Binding a putative Se/S carrier protein-like domain with a minibinder

The surface this binder covers runs from one face of a helix across neighboring strands and loops. It mixes nonpolar side chains with a histidine and several arginines. It belongs to the putative Se/S carrier protein-like domain-containing protein of a Coriobacteriales bacterium, and our 90-residue minibinder meets it mainly through beta strands.

Target sequence: MTNFYVLFESHTYGMALYRYCRDRNICVRISPTPRAASVCCGMSLLVSPEDIEAVRKCIEESGIAVLKVVELPQQINPKRDIYC

Starting binder sequence: GSYEEEEEFIVKEEEYEKYVELGRRIMEELLKNADEVEYATNSELEGIHVFNIGVRRDGYYIVWMLVLEKRDGKVHVEEQLQIYPEKDLQ

The predicted pose of the binder on its target:
């Protein structure tokens, strides 16, 4: 049970990719960057395994700068699932 | 130890600016009381407003995030709070 975090050098890139994905009805969530990810920007996008390939396509199509995508153990939060 | 809290709810669209002001006040208090600020962002893009701050205070690292998004005539609100000892930082 894992989730993916899309990491950025700047919150500006994170906001841009978030909007791009949401405009296309792709489920992404804004999240504080996990401590395990060890990057300087505090903003990340949280993506489920079923959505990550669609998000990777959005990254490629948009050309928005992404540092990396990391896979981490899922934290259970039923309310977060409801709002996508 | 560590503490984490997440909350999500929906409010009326007319309350968007009230929550933006609340978020601004909370961020100001966190900044005012911090021993050290690791990062602080307050940005808006096309109907979404994000507050995200990481500070050190009294031997703890505090992360607070508030996301406000206008969607379908409503405002979706997500808040996260994380507090953990600085000794656990890498």

Every structure and every effect on binding here is computed, not measured. Each mutant is made from, and compared with, the best design so far, called the parent sequence. Edits always refer to the binder.

We begin with E6D, which leaves predicted affinity about the same. In the binder's first strand, E6 lies against target R80 and forms a salt bridge with it. The shorter aspartate only grazes that loop, suggesting that the bridge is dispensable.

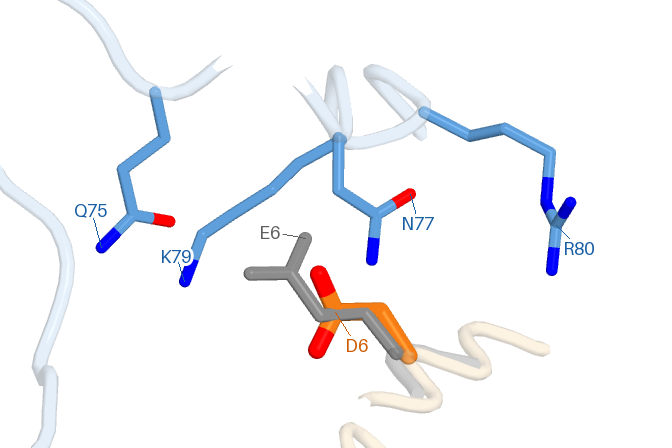
E6D beside target N77, K79 and R80, with the old side chain gray, the new one orange and target residues blue. In every panel, a dashed line is a polar contact in that particular model; only those that persist from model to model count as bonds in the text.

With I10L, in the same strand, predicted affinity holds steady. Neither isoleucine nor its isomer leucine keeps a consistent contact with the target.

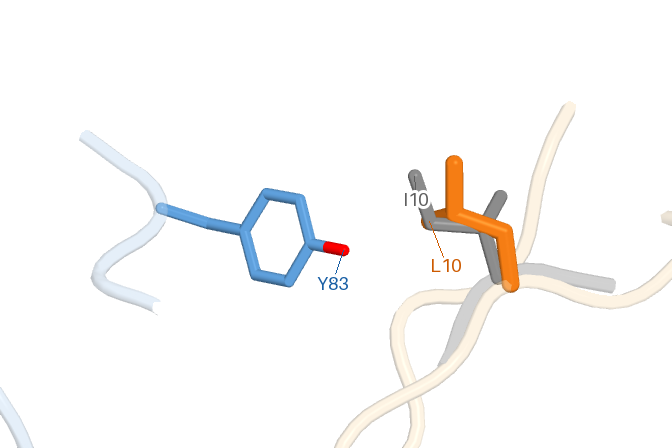
I10L with target Y83.

The double mutant E8D and F9R makes no real difference to predicted affinity. Binder position 8 trades a salt bridge with target R29 for a hydrogen bond to target Y83, against which it still rests. Position 9 has no lasting contact with either side chain.

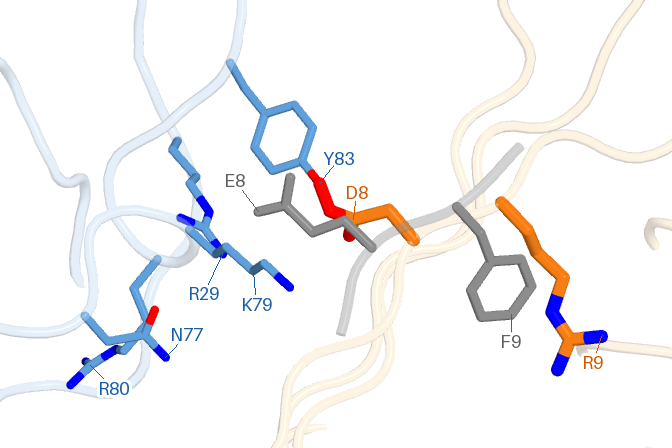
E8D and F9R with target R29, K79, R80 and Y83.

Pairing E8Q with I48F also keeps predicted affinity level. Glutamine gives up the salt bridge to target R29. In the third strand, I48 touches target Y18, whereas the larger phenylalanine also reaches target M15, R19 and I30. The edits might offset each other, or both might be neutral.

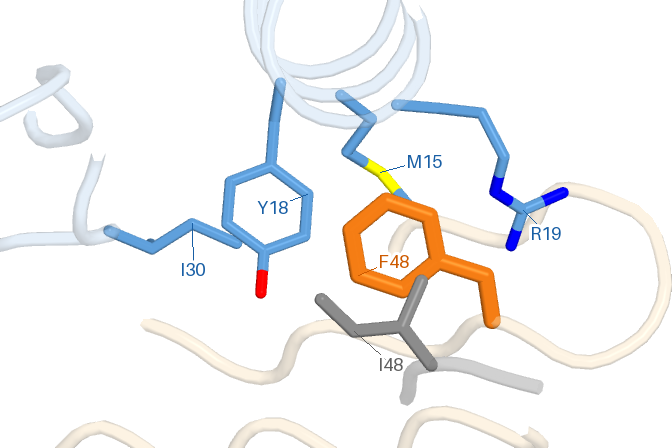
I48F among target M15, Y18, R19 and I30.

Predicted affinity falls sharply with L45K. This second-strand leucine rests on M15 of the target helix, while lysine finds no stable partner, and contacts with target R80 and R35 are lost elsewhere. The likely cost is the missing hydrophobic contact, perhaps compounded by adding positive charge near an arginine-rich surface.

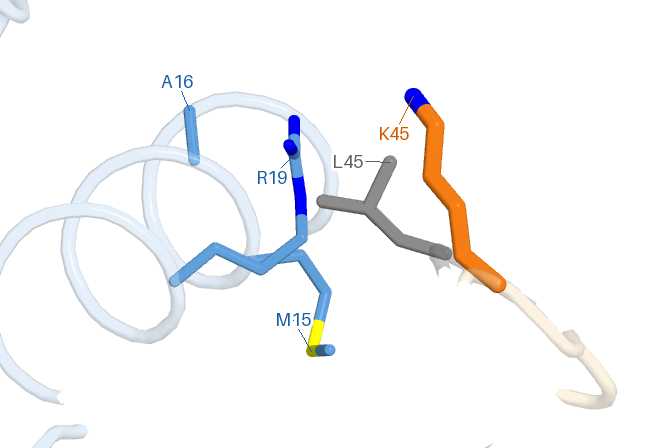
L45K beside target M15, A16 and R19.

The mutant carrying E78V and L89V roughly matches the parent sequence in predicted affinity. Position 78, in the fifth strand, loses its salt bridge to target R29, and loop position 89 now only brushes target R35. Neither original contact appears essential.

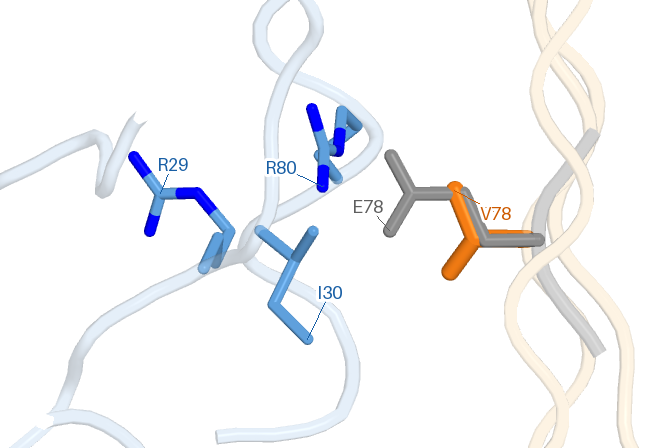
E78V with target R29, I30 and R80.

I10M has no appreciable effect on predicted affinity. The longer methionine reaches target Y83, but binder Y61 loses contact with target R35. An added contact need not bring a net gain, and the starting design remains the parent sequence.

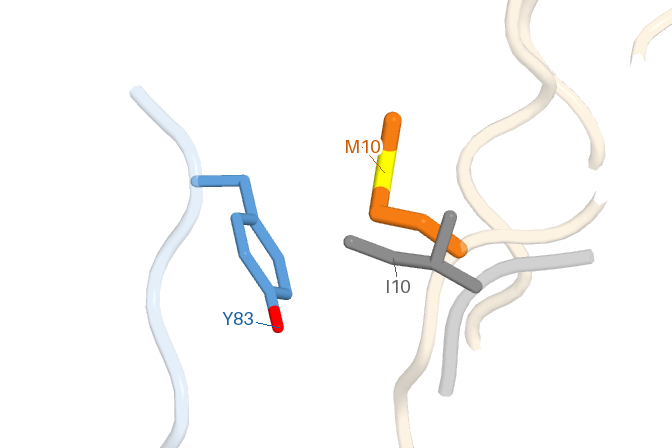
I10M with target Y83.

With T41F, in the second strand, predicted affinity rises. Threonine touches only target H11, whereas phenylalanine spans target H11 and M43. Binder S43 and M65 also gain contacts with target M15 and M43, respectively, although binder N52 loses a hydrogen bond to the target backbone. The ring probably fills space that threonine leaves open. This mutant becomes the parent sequence.

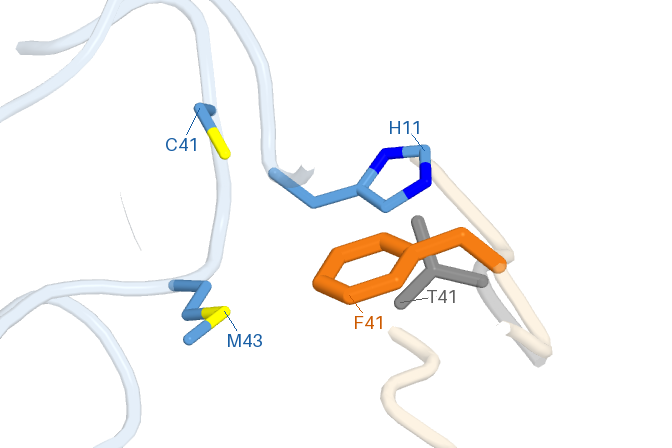
T41F beside target H11, C41 and M43.

When I48D and R71I are made together, predicted affinity falls steeply. In the parent sequence, I48 lies against target Y18 and R19, while R71, in the fourth strand, sits near target R22 and hydrogen-bonds to the backbone of target Y83. The mutant cannot be placed reliably on the target, so its contacts are unknown. Charging a nonpolar contact may be costly, but we cannot assign the loss to either edit.

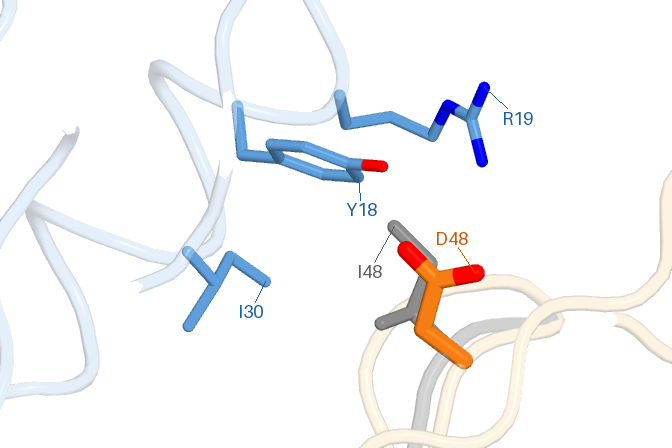
I48D, overlaid on the parent sequence's pose, with target Y18, R19 and I30.

V50E causes a large fall in predicted affinity. The third-strand valine sits against target M15. Glutamate touches target H11, M15 and I30 and hydrogen-bonds to H11, while binder S43 loses its own contacts with H11 and M15. The new interactions probably cannot repay that disruption and the cost of stripping water from a carboxylate.

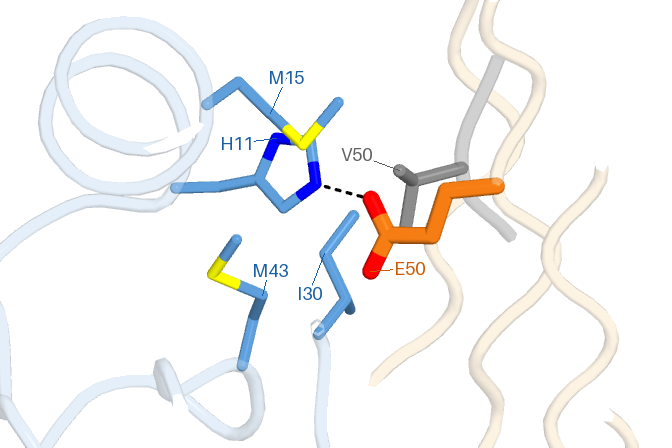
V50E among target H11, M15, I30 and M43.

Combining F41L with Q80L leaves predicted affinity about where it is. L41 still reaches target H11 and M43, and fifth-strand L80 adds target Y83 to its contact with target P32. The binder also shifts on the target, which makes the individual effects hard to read.

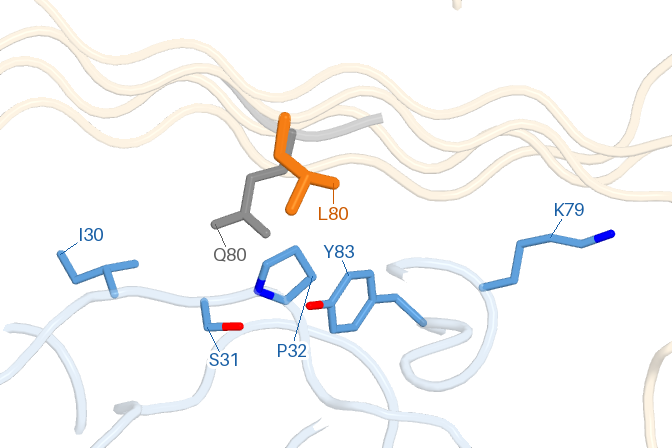
Q80L with target I30, P32 and Y83.

For F41L alone, predicted affinity falls. Leucine keeps target H11, but both it and binder M65 lose target M43, supporting the idea that the ring's reach matters. By comparison, Q80L seems to compensate in the double mutant, possibly through the shifted pose. The parent sequence keeps F41.

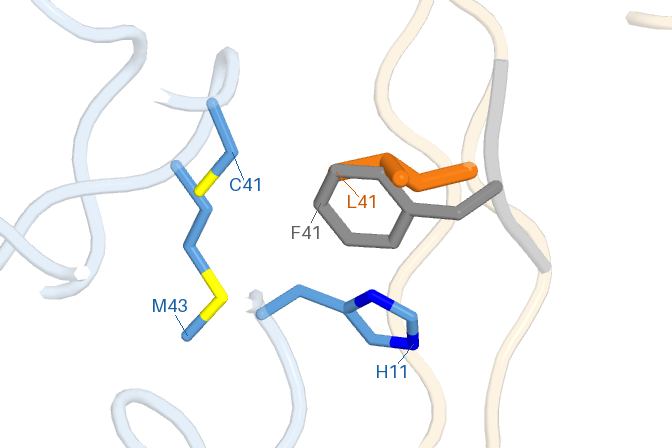
F41L beside target H11, C41 and M43.

Next comes S43I, and predicted affinity falls a long way. The second-strand serine hydrogen-bonds to target H11 and touches target M15. Isoleucine touches both but has no hydroxyl for that bond, and binder E46 and E69 lose interactions with target R19. Both the branched bulk and the lost polarity may contribute.

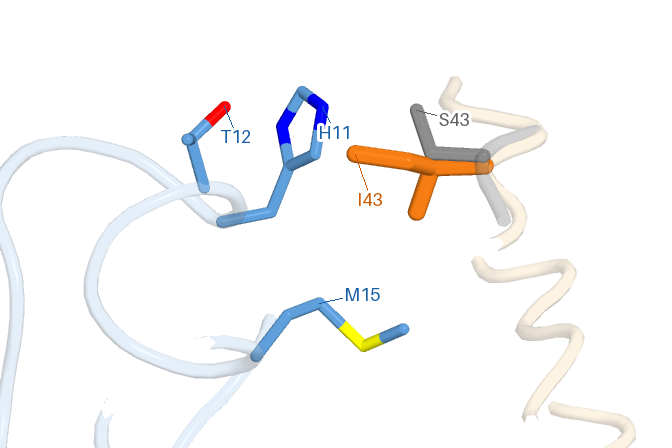
S43I with target H11, T12 and M15.

Predicted affinity rises for the mutant with Y61F and E78D. In the fourth strand, position 61 sheds its hydroxyl and stays against target R35. E78 only skims target I30 in the current parent sequence, whereas D78 forms a salt bridge with target R29, as binder E6 now does too. Better charge pairing is a plausible reason, though neither edit is tested alone. Both join T41F in the parent sequence.

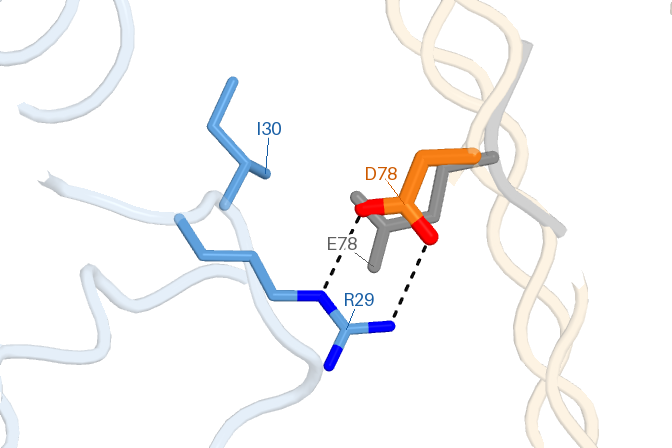
E78D beside target R29 and I30.

E8A leaves predicted affinity essentially unchanged. Alanine loses glutamate's contact with target K79 but keeps the one with target Y83. This fits the tolerance seen in the earlier mutants at position 8.

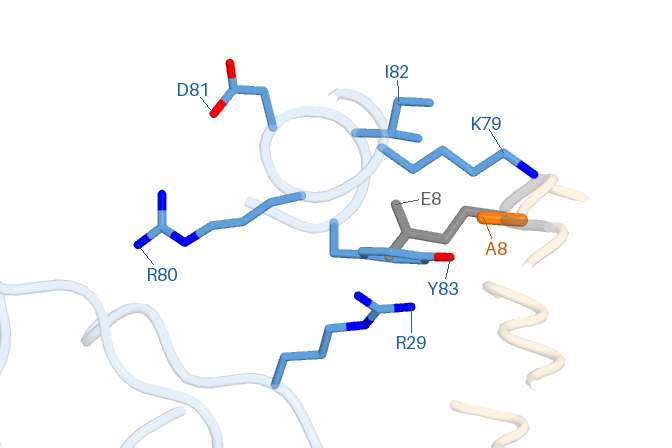
E8A with target R29, K79 and Y83.

Together, Y39F and N52R make predicted affinity fall sharply. Second-strand position 39 moves from target G42 to C41. Third-strand N52 hydrogen-bonds to the backbone of target M43, whereas arginine bonds to target H11 and the C41 backbone and lies against H11 and M43. Binder F41 loses target M43, so the long, charged arginine may be crowding this patch, although Y39F could share the responsibility.

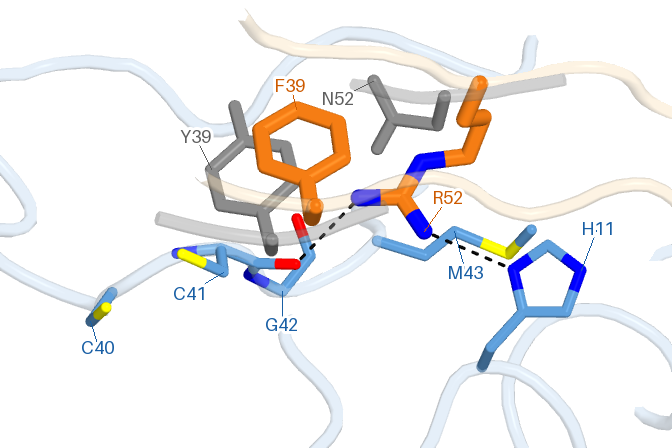
N52R and Y39F with target H11, C41, G42 and M43.

With R71K and Q80F, predicted affinity hardly moves. Lysine keeps a positive charge near target R22. Phenylalanine stays on target P32 but cannot make glutamine's hydrogen bond to the backbone of target I30. Binder F41 trades target M43 for M15, and binder N52 replaces S43 as the hydrogen-bond partner of target H11, so this patch apparently tolerates some rearrangement.

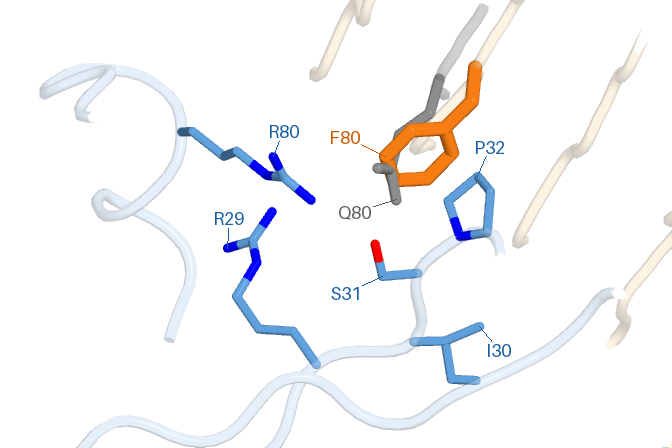
Q80F with target R29, I30 and P32.

The edit M65I brings a fall in predicted affinity. This fourth-strand methionine covers target I30, S31 and P32 and extends to target M43. Isoleucine keeps the strand contacts from I30 to P32, but both it and binder F41 lose target M43. A shorter, branched side chain seems less able to span the gap.

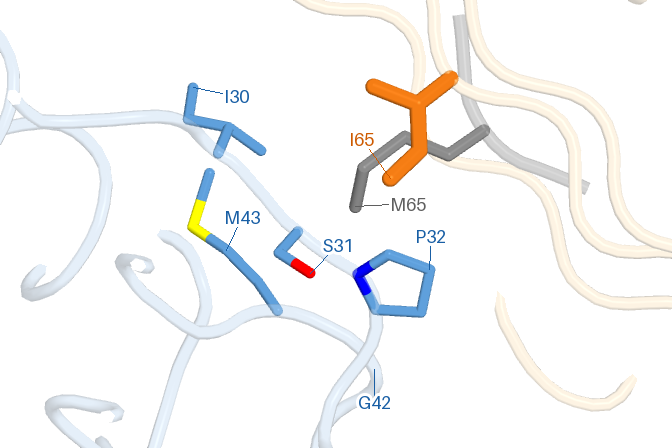
M65I among target I30, S31, P32 and M43.

The best design overall therefore carries T41F, Y61F and E78D. Its predicted affinity is far above that of the start, and its interface is modelled with confidence.

Final binder sequence: GSYEEEEEFIVKEEEYEKYVELGRRIMEELLKNADEVEYAFNSELEGIHVFNIGVRRDGYFIVWMLVLEKRDGKVHVDEQLQIYPEKDLQ

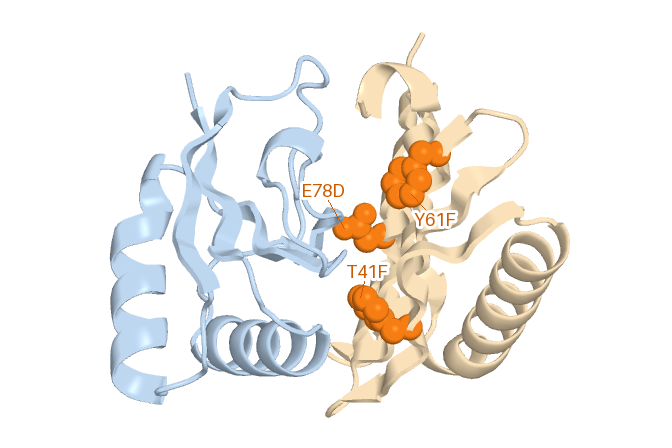
The whole final complex, with the target pale blue, the binder pale orange and the side chains changed by T41F, Y61F and E78D as orange spheres.

For this target, the predictions favor a closely fitted, mostly nonpolar sheet over its H11, M15, M43 and I30 to P32. On the binder, that means an aromatic ring at 41, a long, flexible methionine at 65, and hydrophobic side chains at 45, 50 and probably 48. Among these, a small polar serine suits 43, and asparagine appears to suit 52. Toward the target's arginines, the predictions favor F61 against R35 in combination with D78 beside R29. Binder positions 6, 8, 10 and 80 look more permissive.

The edits to avoid are those that put charge against target M15, add branched bulk at 43, or shorten the side chains reaching target M43 without compensation. Charge at 48 or 52 is also suspect. In these predictions, whether a side chain suits its surroundings matters more than how many neighbors it touches.